# Substitutions in a minibinder against a Pirellula protein

The target is the gamma-butyrobetaine hydroxylase-like N-terminal domain-containing protein from Pirellula sp. SH-Sr6A.

Target sequence, possibly a single domain: MMHRPKSLKLSPRRSLEIEWDDGAVLDYPFRHLRDACPCATCKEKKRASDGKPANPLAILAPSETVPLSVAEVRPVGNYAYNIGFSDGHSSGLFTIEYLRQIGKPMPPP

Starting minibinder: SRAERRAMGDELFAFMAREGDRLIAKYGSEVLIEGFERVAENYNRMLDAGASKEEILAQLRRDFAEIDREAS

In silico complex, binder last:
């Protein structure tokens, strides 16, 4: 049984919160969404700017020195969303099912 | 160019939305879930492989036709 989003909002924790039609509220930290982004363009931009996998000392481009944010969330019909990030990326498609799968429990108050 | 990729995405998303809406109106959304997952998977895979707009559109047409046949 596939559930559908009822509302989407940005949280103070730099995350997307989605309330689902079954009453569940799931948390999507912006970095989590960005790392889960399936699009090759996003992957290639990240690799080029990073230069090396898992190198915490890599020099970041200026746009990468600010906290990541979600610039837009575009519905694609009634079954997917395209999520745009502040680092200039436009992601591929996050299906409703995929978003439900990757959601995290809301953190404790 | 970035502008060209944005325009391509907008055109393809409009097509996907229109076809998805047509099928949902015809069959309801529940029976289409797996089909829409395939649409998204193929789109993401082809974008990853550097496929042209025309190649992606051709695949989208096939995917939506297959969904229509399966749900009928």
């Amino acid at each position: 049984m596939m559930h559908r989003p009822k509302s989407l909002k940005l949280s103070p924790r730099r995350s997307l919160e989605i309330e689902w039609d079954d009453g569940a509220v799931l948390d999507y930290p912006f970095r989590h969404l960005r790392d889960a982004c399936p699009c090759a363009t996003c992957k290639e931009k990240k690799r080029a700017s990073d230069g090396k996998p898992a190198n915490p000392l890599a020099i970041l481009a200026p746009s990468e020195t600010v906290p990541l944010s979600v610039a837009e969330v575009r519905p694609v019909g009634n079954y997917a969303y395209n999520i745009g990030f502040s680092d200039g990326h436009s992601s591929g498609l996050f299906t409703i099912e995929y978003l439900r799968q990757i959601g995290k429990p809301m953190p404790p108050p | 160019s970035r502008a060209e990729r944005r325009a391509m995405g907008d055109e393809l998303f409009a097509f996907m939305a229109r076809e998805g809406d047509r099928l949902i109106a015809k069959y309801g959304s529940e029976v289409l879930i797996e089909g829409f997952e395939r649409v998204a998977e193929n789109y993401n895979r082809m974008l990853d492989a550097g496929a042209s707009k025309e190649e992606i559109l051709a695949q989208l047409r096939r995917d939506f036709a297959e969904i229509d046949r399966e749900a009928s």

Every structure and outcome here comes from a computed model of the interface, and none is measured.

## Trial 1: M16W

If the binder carries M16W, does its binding to the target get stronger?

Prediction: No, it weakens greatly, and the starting design remains the incumbent, the best so far.

In helix 1, binder Met16 packs against target Leu93 and makes a backbone hydrogen bond to target Tyr79. Tryptophan yields no reliable binding arrangement, perhaps because its rigid rings cannot fit where flexible methionine does.

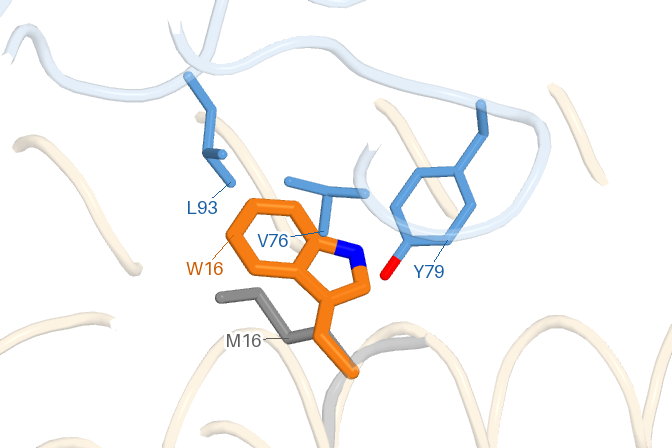
M16W overlaid on the earlier pose near target Val76, Tyr79 and Leu93, with the old side chain gray, the new orange and target residues blue. Dashes in these pictures mark polar contacts in a single prediction; some don't hold up in repeat predictions, and the text doesn't count them.

## Trial 2: A17H, E30Y and E37Q

How should a variant with A17H, E30Y and E37Q rank against the incumbent?

Prediction: Far below it.

Binder Ala17 grazes target Val76, Gly77 and Tyr79. In helix 2, Glu30 brushes target Met1 and Met2, while Glu37 hydrogen-bonds to target Thr95. The variant cannot be placed with confidence. Glutamine can still hydrogen-bond, so crowding by the new rings is plausible, but no substitution is isolated.

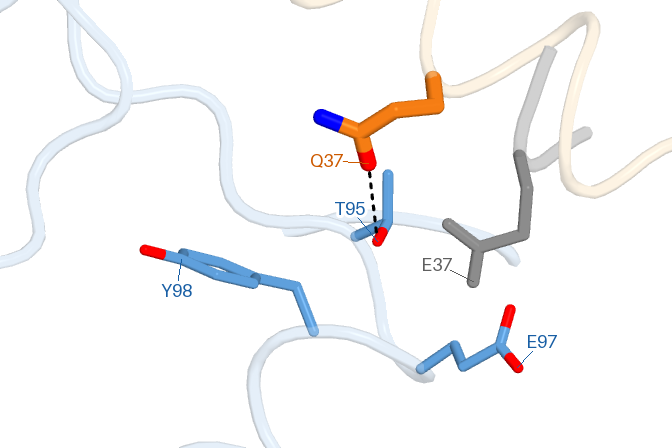
E37Q beside target Thr95, Glu97 and Tyr98.

## Trial 3: D10E, V39T and F64L

How does a variant with D10E, V39T and F64L bind compared with the incumbent?

Prediction: Much more weakly.

Binder Asp10 forms a salt bridge with target Arg74, and binder Val39 and Phe64 lightly touch target Tyr79. No dependable complex emerges. The longer acid may misalign the bridge, or the other substitutions may disturb the binder's own packing.

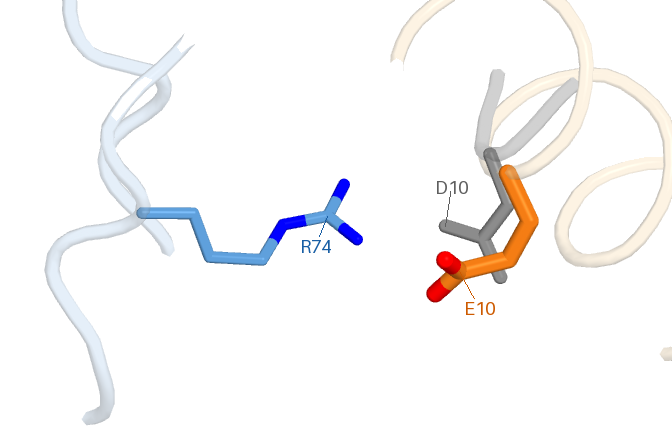
D10E overlaid on the earlier pose, with target Arg74.

## Trial 4: R6S, D10S and G20L

Do R6S, D10S and G20L together strengthen binding?

Prediction: No, they weaken it sharply.

Binder Arg6 and Asp10 form salt bridges with target Glu72 and Arg74 respectively, which uncharged serines cannot replace. Leucine adds bulk where binder Gly20 just meets target Tyr79. Either effect could explain why the model finds no convincing pose.

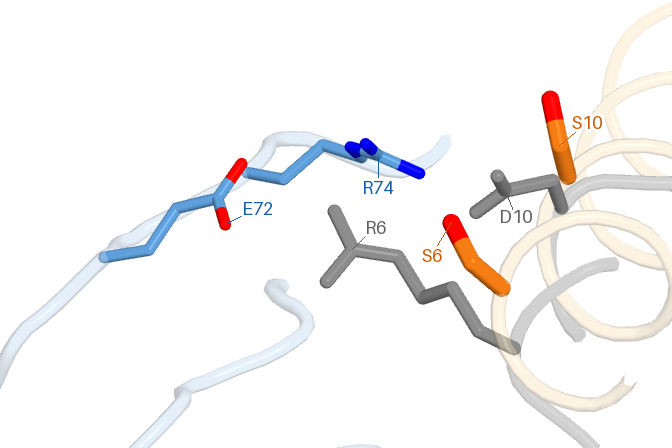
R6S and D10S with target Glu72 and Arg74.

## Trial 5: E30L

Where does E30L rank against the incumbent?

Prediction: Below it.

Binder Glu30 only brushes target Met1 and Met2, whereas leucine packs against both. A hydrophobic side chain ought to suit methionines, so the contacts do not explain the decline.

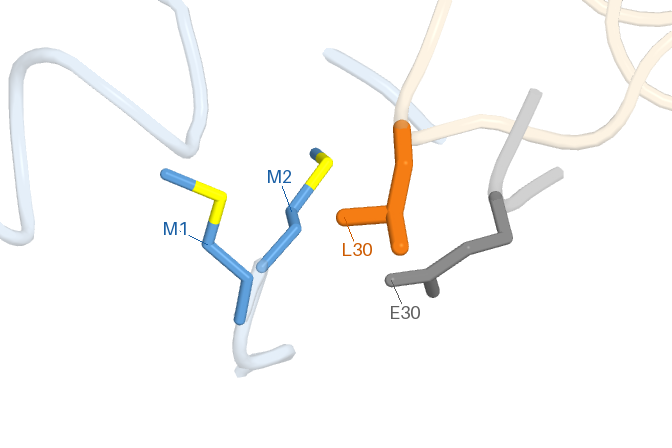
E30L beside target Met1 and Met2.

## Trial 6: G20A

How does the G20A variant bind relative to the incumbent?

Prediction: More weakly.

Binder Gly20 grazes target Tyr79, and adding just a methyl group leaves the pose uncertain. Alanine usually stabilizes helices, so the likelier problem is lack of room beside the tyrosine.

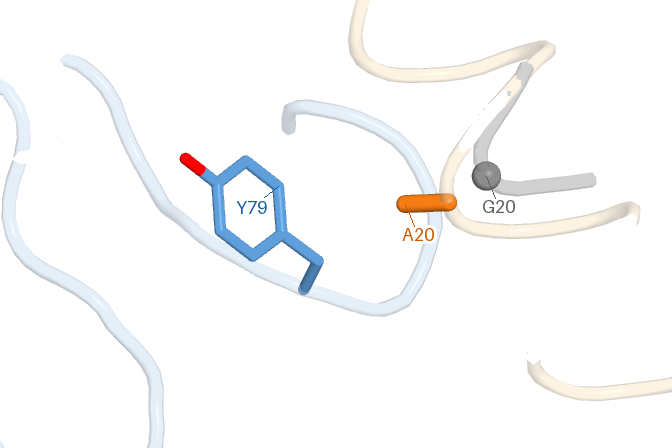
G20A beside target Tyr79.

## Trial 7: I33Q

If the binder carries I33Q, does it hold the target more tightly?

Prediction: No, binding stays about the same, and the incumbent stands.

Binder Ile33 rests against target Met2, and so does glutamine. Its methylene groups may supply enough packing despite the polar tip.

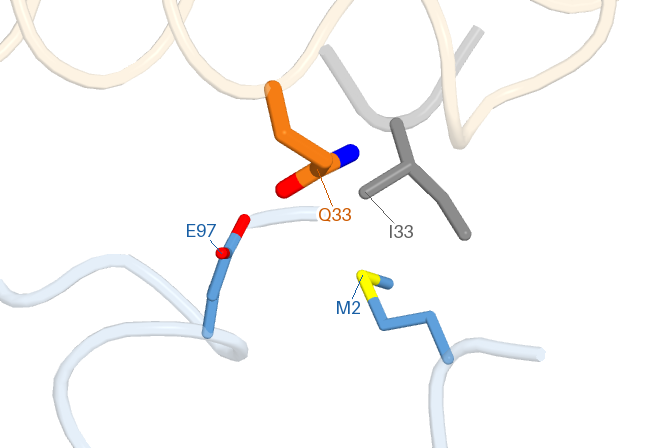
I33Q with target Met2 and Glu97.

## Trial 8: F13Y, E30I and F36Y

How should the combination of F13Y, E30I and F36Y be ranked?

Prediction: Far below the incumbent.

Binder Phe13 nestles among target Arg74, Val76, Asn82 and Leu93, and binder Phe36 lies against target Tyr79. The variant has no trustworthy pose. Burying new hydroxyls may be costly, although replacing binder Glu30 near the target's first methionines could also contribute.

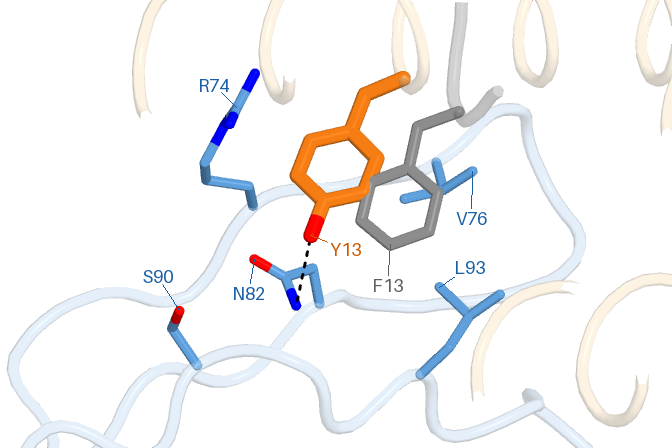
F13Y among target Arg74, Val76, Asn82, Ser90 and Leu93.

## Trial 9: R6K

How does binding with R6K compare with the incumbent's?

Prediction: It is about equal, so arginine stays.

Binder Lys6 loses the salt bridge to target Glu72 and, like arginine, sits near the positive charge of target Arg74. That bridge appears to contribute little.

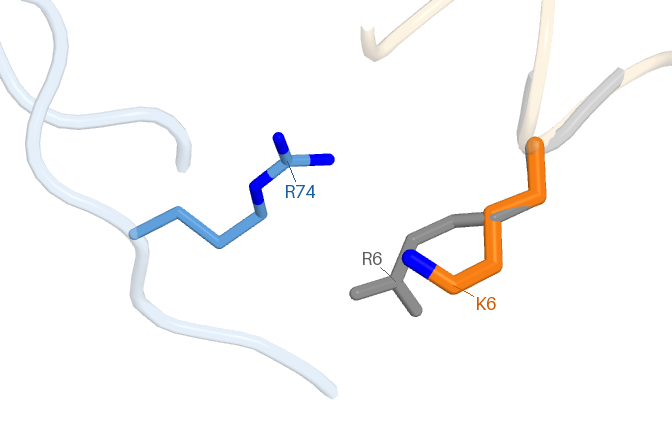
R6K near target Arg74, with the old binder overlaid on the new pose.

## Trial 10: S29Q

Does S29Q make binding stronger?

Prediction: Yes, and the variant becomes the incumbent.

Binder Ser29, in helix 2, has no consistent target contact. Glutamine packs against target Met2 and hydrogen-bonds to target Arg4 and the backbone of target Asn78, so its longer polar reach probably helps. Elsewhere, binder Ile24 gains packing with target Tyr79, and binder Glu30 gains a hydrogen bond to the backbone of target Met2.

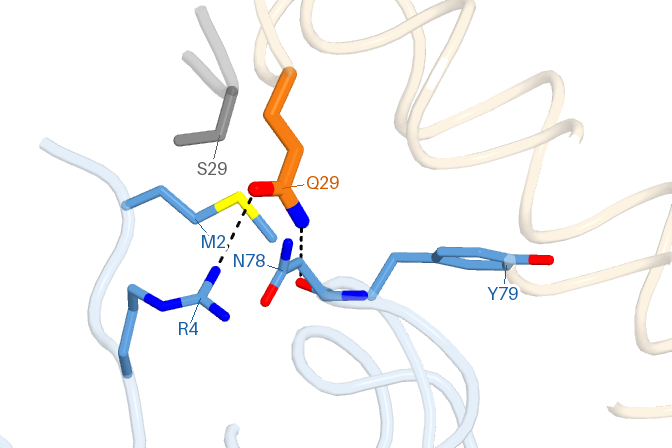
S29Q with target Met2, Arg4, Asn78 and Tyr79.

## Trial 11: Y27H, I33P and D48A

Where do Y27H, I33P and D48A place the design?

Prediction: Far below the incumbent.

Binder position 27 makes no lasting contact either way, and position 48 shifts from target Cys39 to target Ala40. Binder Ile33 packs against target Met2 and Glu97, but proline only grazes Glu97. Binder Gln29 loses its Met2 packing and its bond to target Asn78, Glu30 loses its backbone bond, and Glu37 approaches the like-charged target Glu97. Proline may distort helix 2, though it is not tested alone.

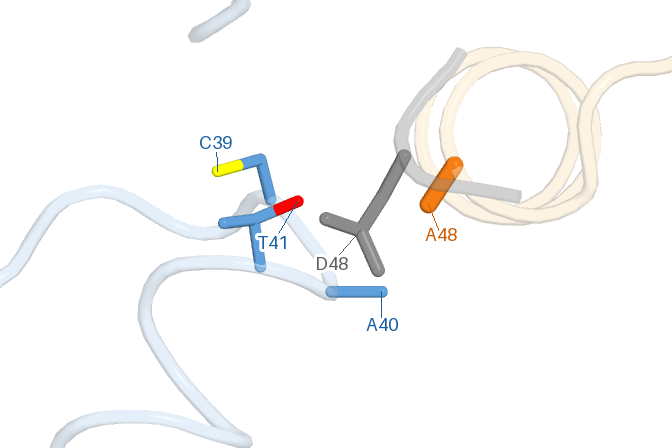
D48A with target Cys39, Ala40 and Thr41.

## Trial 12: G9K, Y43F and D48Q

How does a variant with G9K, Y43F and D48Q bind?

Prediction: More tightly than the incumbent, so all three carry forward.

Binder Lys9 hydrogen-bonds to the backbone of target Ser90, where glycine had no steady partner. Phe43 keeps tyrosine's packing against target Leu93, and Gln48 trades target Cys39 for Thr41. Binder Ile24 and Glu30 gain packing with target Asn78 and Met2 respectively, while binder Asn44 loses target Pro38. The new hydrogen bond may help, but the credit belongs to the set.

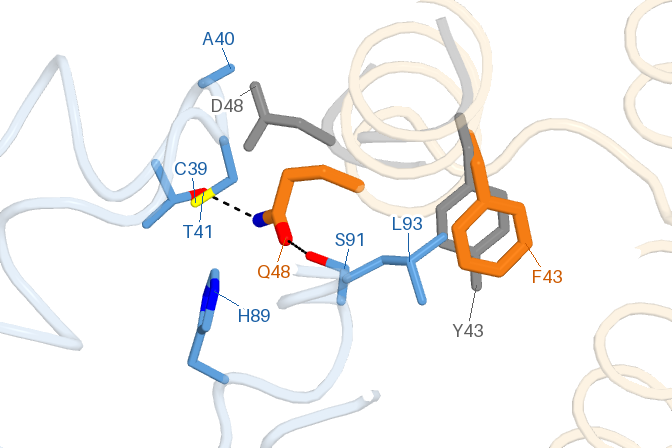
D48Q and Y43F with target Cys39, Thr41, His89 and Leu93.

## Trial 13: M16Y

If the binder carries M16Y, does binding strengthen?

Prediction: No, it becomes far weaker.

Binder Met16 contacts target Tyr79 and Leu93, whereas tyrosine leaves the complex poorly defined. Together with tryptophan's result, this suggests a site unsuited to large aromatic rings.

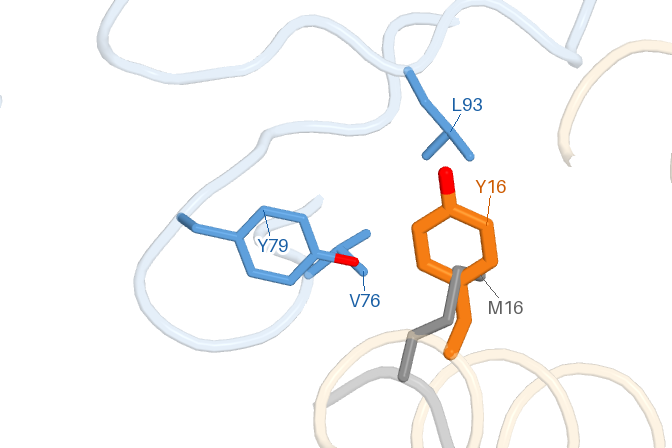
M16Y with target Val76, Tyr79 and Leu93.

## Trial 14: A40L

How should A40L rank against the incumbent?

Prediction: Far below it.

Binder Ala40 sits against target Leu93, and leucine gives no reliable pose. A small side chain probably lets helix 2 approach the target closely.

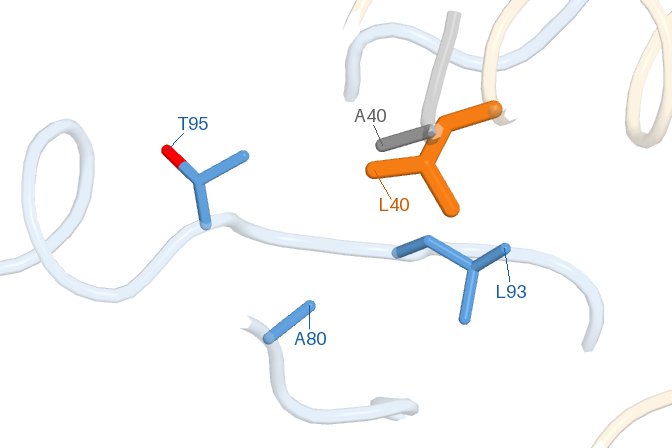
A40L with target Ala80, Leu93 and Thr95.

## Trial 15: I33Y

How does the I33Y variant bind compared with the incumbent?

Prediction: More weakly.

Binder Tyr33 keeps isoleucine's packing with target Glu97 but loses target Met2. Binder Glu37 regains a hydrogen bond to target Thr95, apparently without compensating. Since glutamine was tolerated earlier, the ring's bulk may be the difficulty.

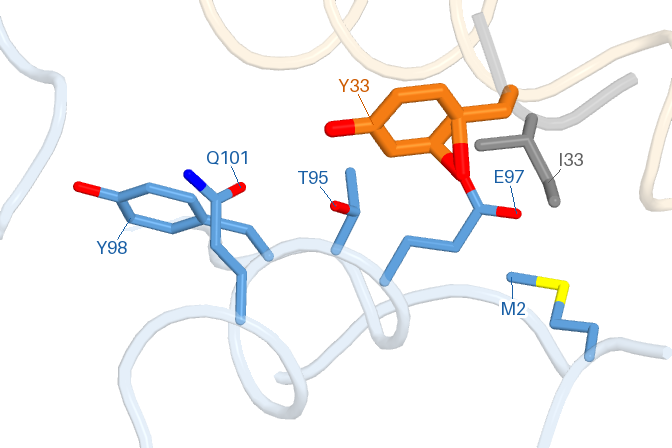
I33Y with target Met2, Thr95, Glu97, Tyr98 and Gln101.

## Trial 16: F36L

Does the binder grip more strongly with F36L?

Prediction: Yes, and this variant is the new incumbent.

Binder Leu36 packs against target Tyr79, as phenylalanine does. Binder Ala17 and Asn44 gain packing with target Val76 and Pro38 respectively, and Glu37 bonds to target Thr95. Binder Arg6 leaves target Glu72 and Arg74, and Ile24 leaves target Asn78. The smaller hydrophobic side chain may let the helices settle more snugly.

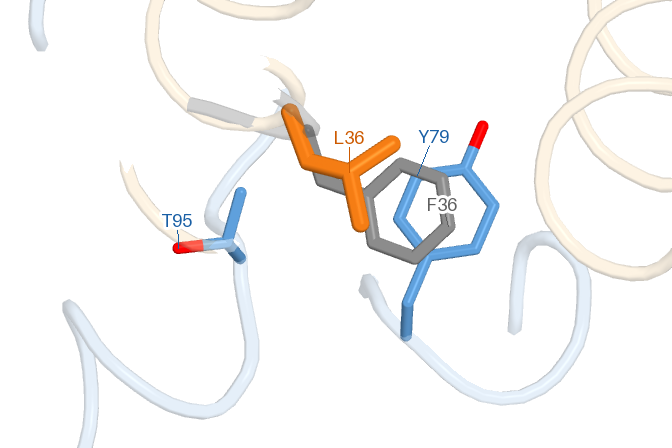
F36L with target Tyr79 and Thr95.

## Trial 17: D10N, F13L and D21E

Where does a variant with D10N, F13L and D21E rank?

Prediction: Far below the incumbent.

Neutral binder Asn10 loses the salt bridge to target Arg74. Leu13 keeps target Asn82 but loses Arg74 and Val76. Glu21 retains aspartate's packing with target Gly77 and Asn78 and its bond to the Asn78 backbone, but drops the bond to that side chain. Binder Glu37 and Asn44 also lose target Thr95 and Pro38 respectively. Several losses probably add up.

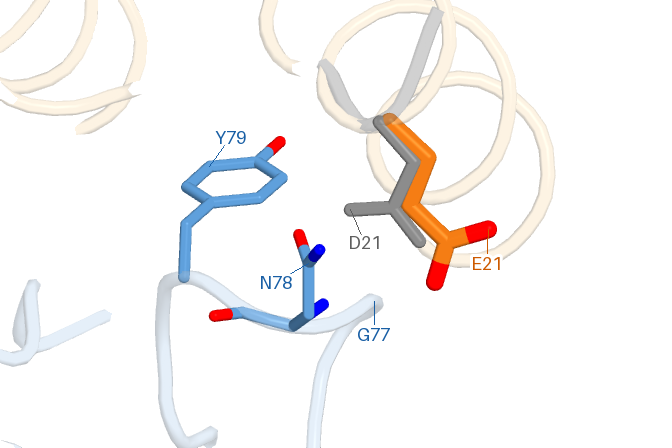
D21E with target Gly77, Asn78 and Tyr79.

## Trial 18: E30L, A40S and F64I

How does binding compare after E30L, A40S and F64I?

Prediction: It is much weaker than the incumbent's.

Binder Leu30 still packs against target Met2 but loses glutamate's bond to that backbone and its packing with target Met1. Ser40 keeps alanine's contact with target Leu93, Ile64 in helix 3 loses a faint touch on target Tyr79, and binder Asn44 loses target Gly92. E30L also fared worse alone, making it a plausible contributor.

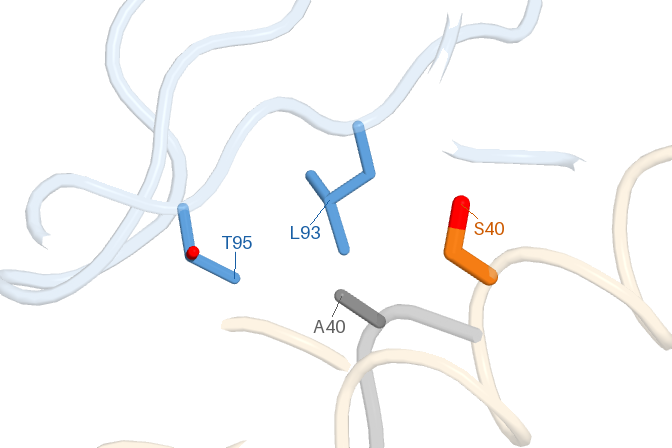
A40S with target Leu93 and Thr95.

## Trial 19: F13L, G20Y and E30Q

With F13L, G20Y and E30Q, does binding get stronger?

Prediction: No, it weakens greatly.

These substitutions shrink binder Phe13 against target Arg74, Val76 and Asn82, put a ring at binder position 20 beside target Tyr79, and neutralize binder Glu30 near target Met1 and Met2. No credible pose results. Crowding at position 20 would fit the G20A result, but is not isolated here.

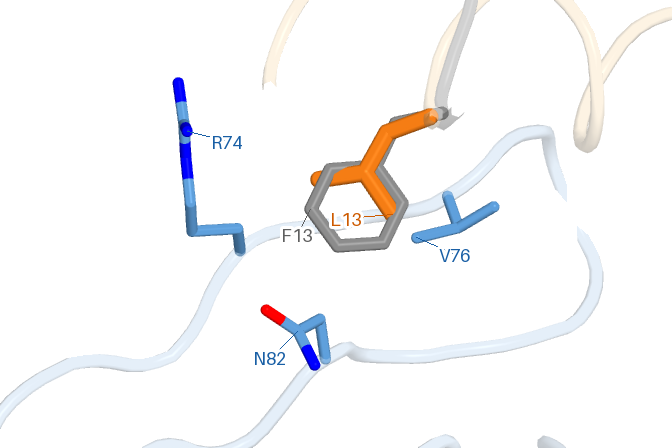
F13L with target Arg74, Val76 and Asn82.

## What this target wants from a binder

The best design carries G9K, S29Q, F36L, Y43F and D48Q. Its modelled interface is confident, and it is predicted to bind far better than the start.

Final sequence: SRAERRAMKDELFAFMAREGDRLIAKYGQEVLIEGLERVAENFNRMLQAGASKEEILAQLRRDFAEIDREAS

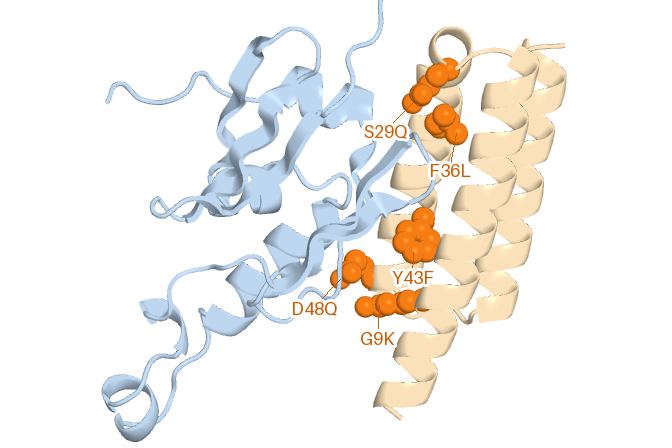
The final complex, with the target pale blue, the binder pale orange and side chains that differ from the start as orange spheres.

On binder helix 1, the predictions favor acidic Asp10 opposite target Arg74, aromatic Phe13 against target Arg74, Val76 and Asn82, and Asp21 hydrogen-bonding to target Asn78, although these positions are tested only in combinations. Single substitutions support flexible Met16 against target Leu93 and tiny Gly20 beside target Tyr79.

On helix 2, they favor long, polar Gln29 reaching target Arg4, Glu30 at the target's N terminus, medium-sized hydrophobic Leu36 against target Tyr79, and small Ala40 against target Leu93. Binder Phe43 and Asn44 also cover Leu93, while polar Glu37 and Gln48 hydrogen-bond to target Thr95 and His89 respectively in the final model.

The predictions disfavor large rings at binder positions 16 and 33, added bulk at 20 and 40, leucine at 30, and probably proline within helix 2.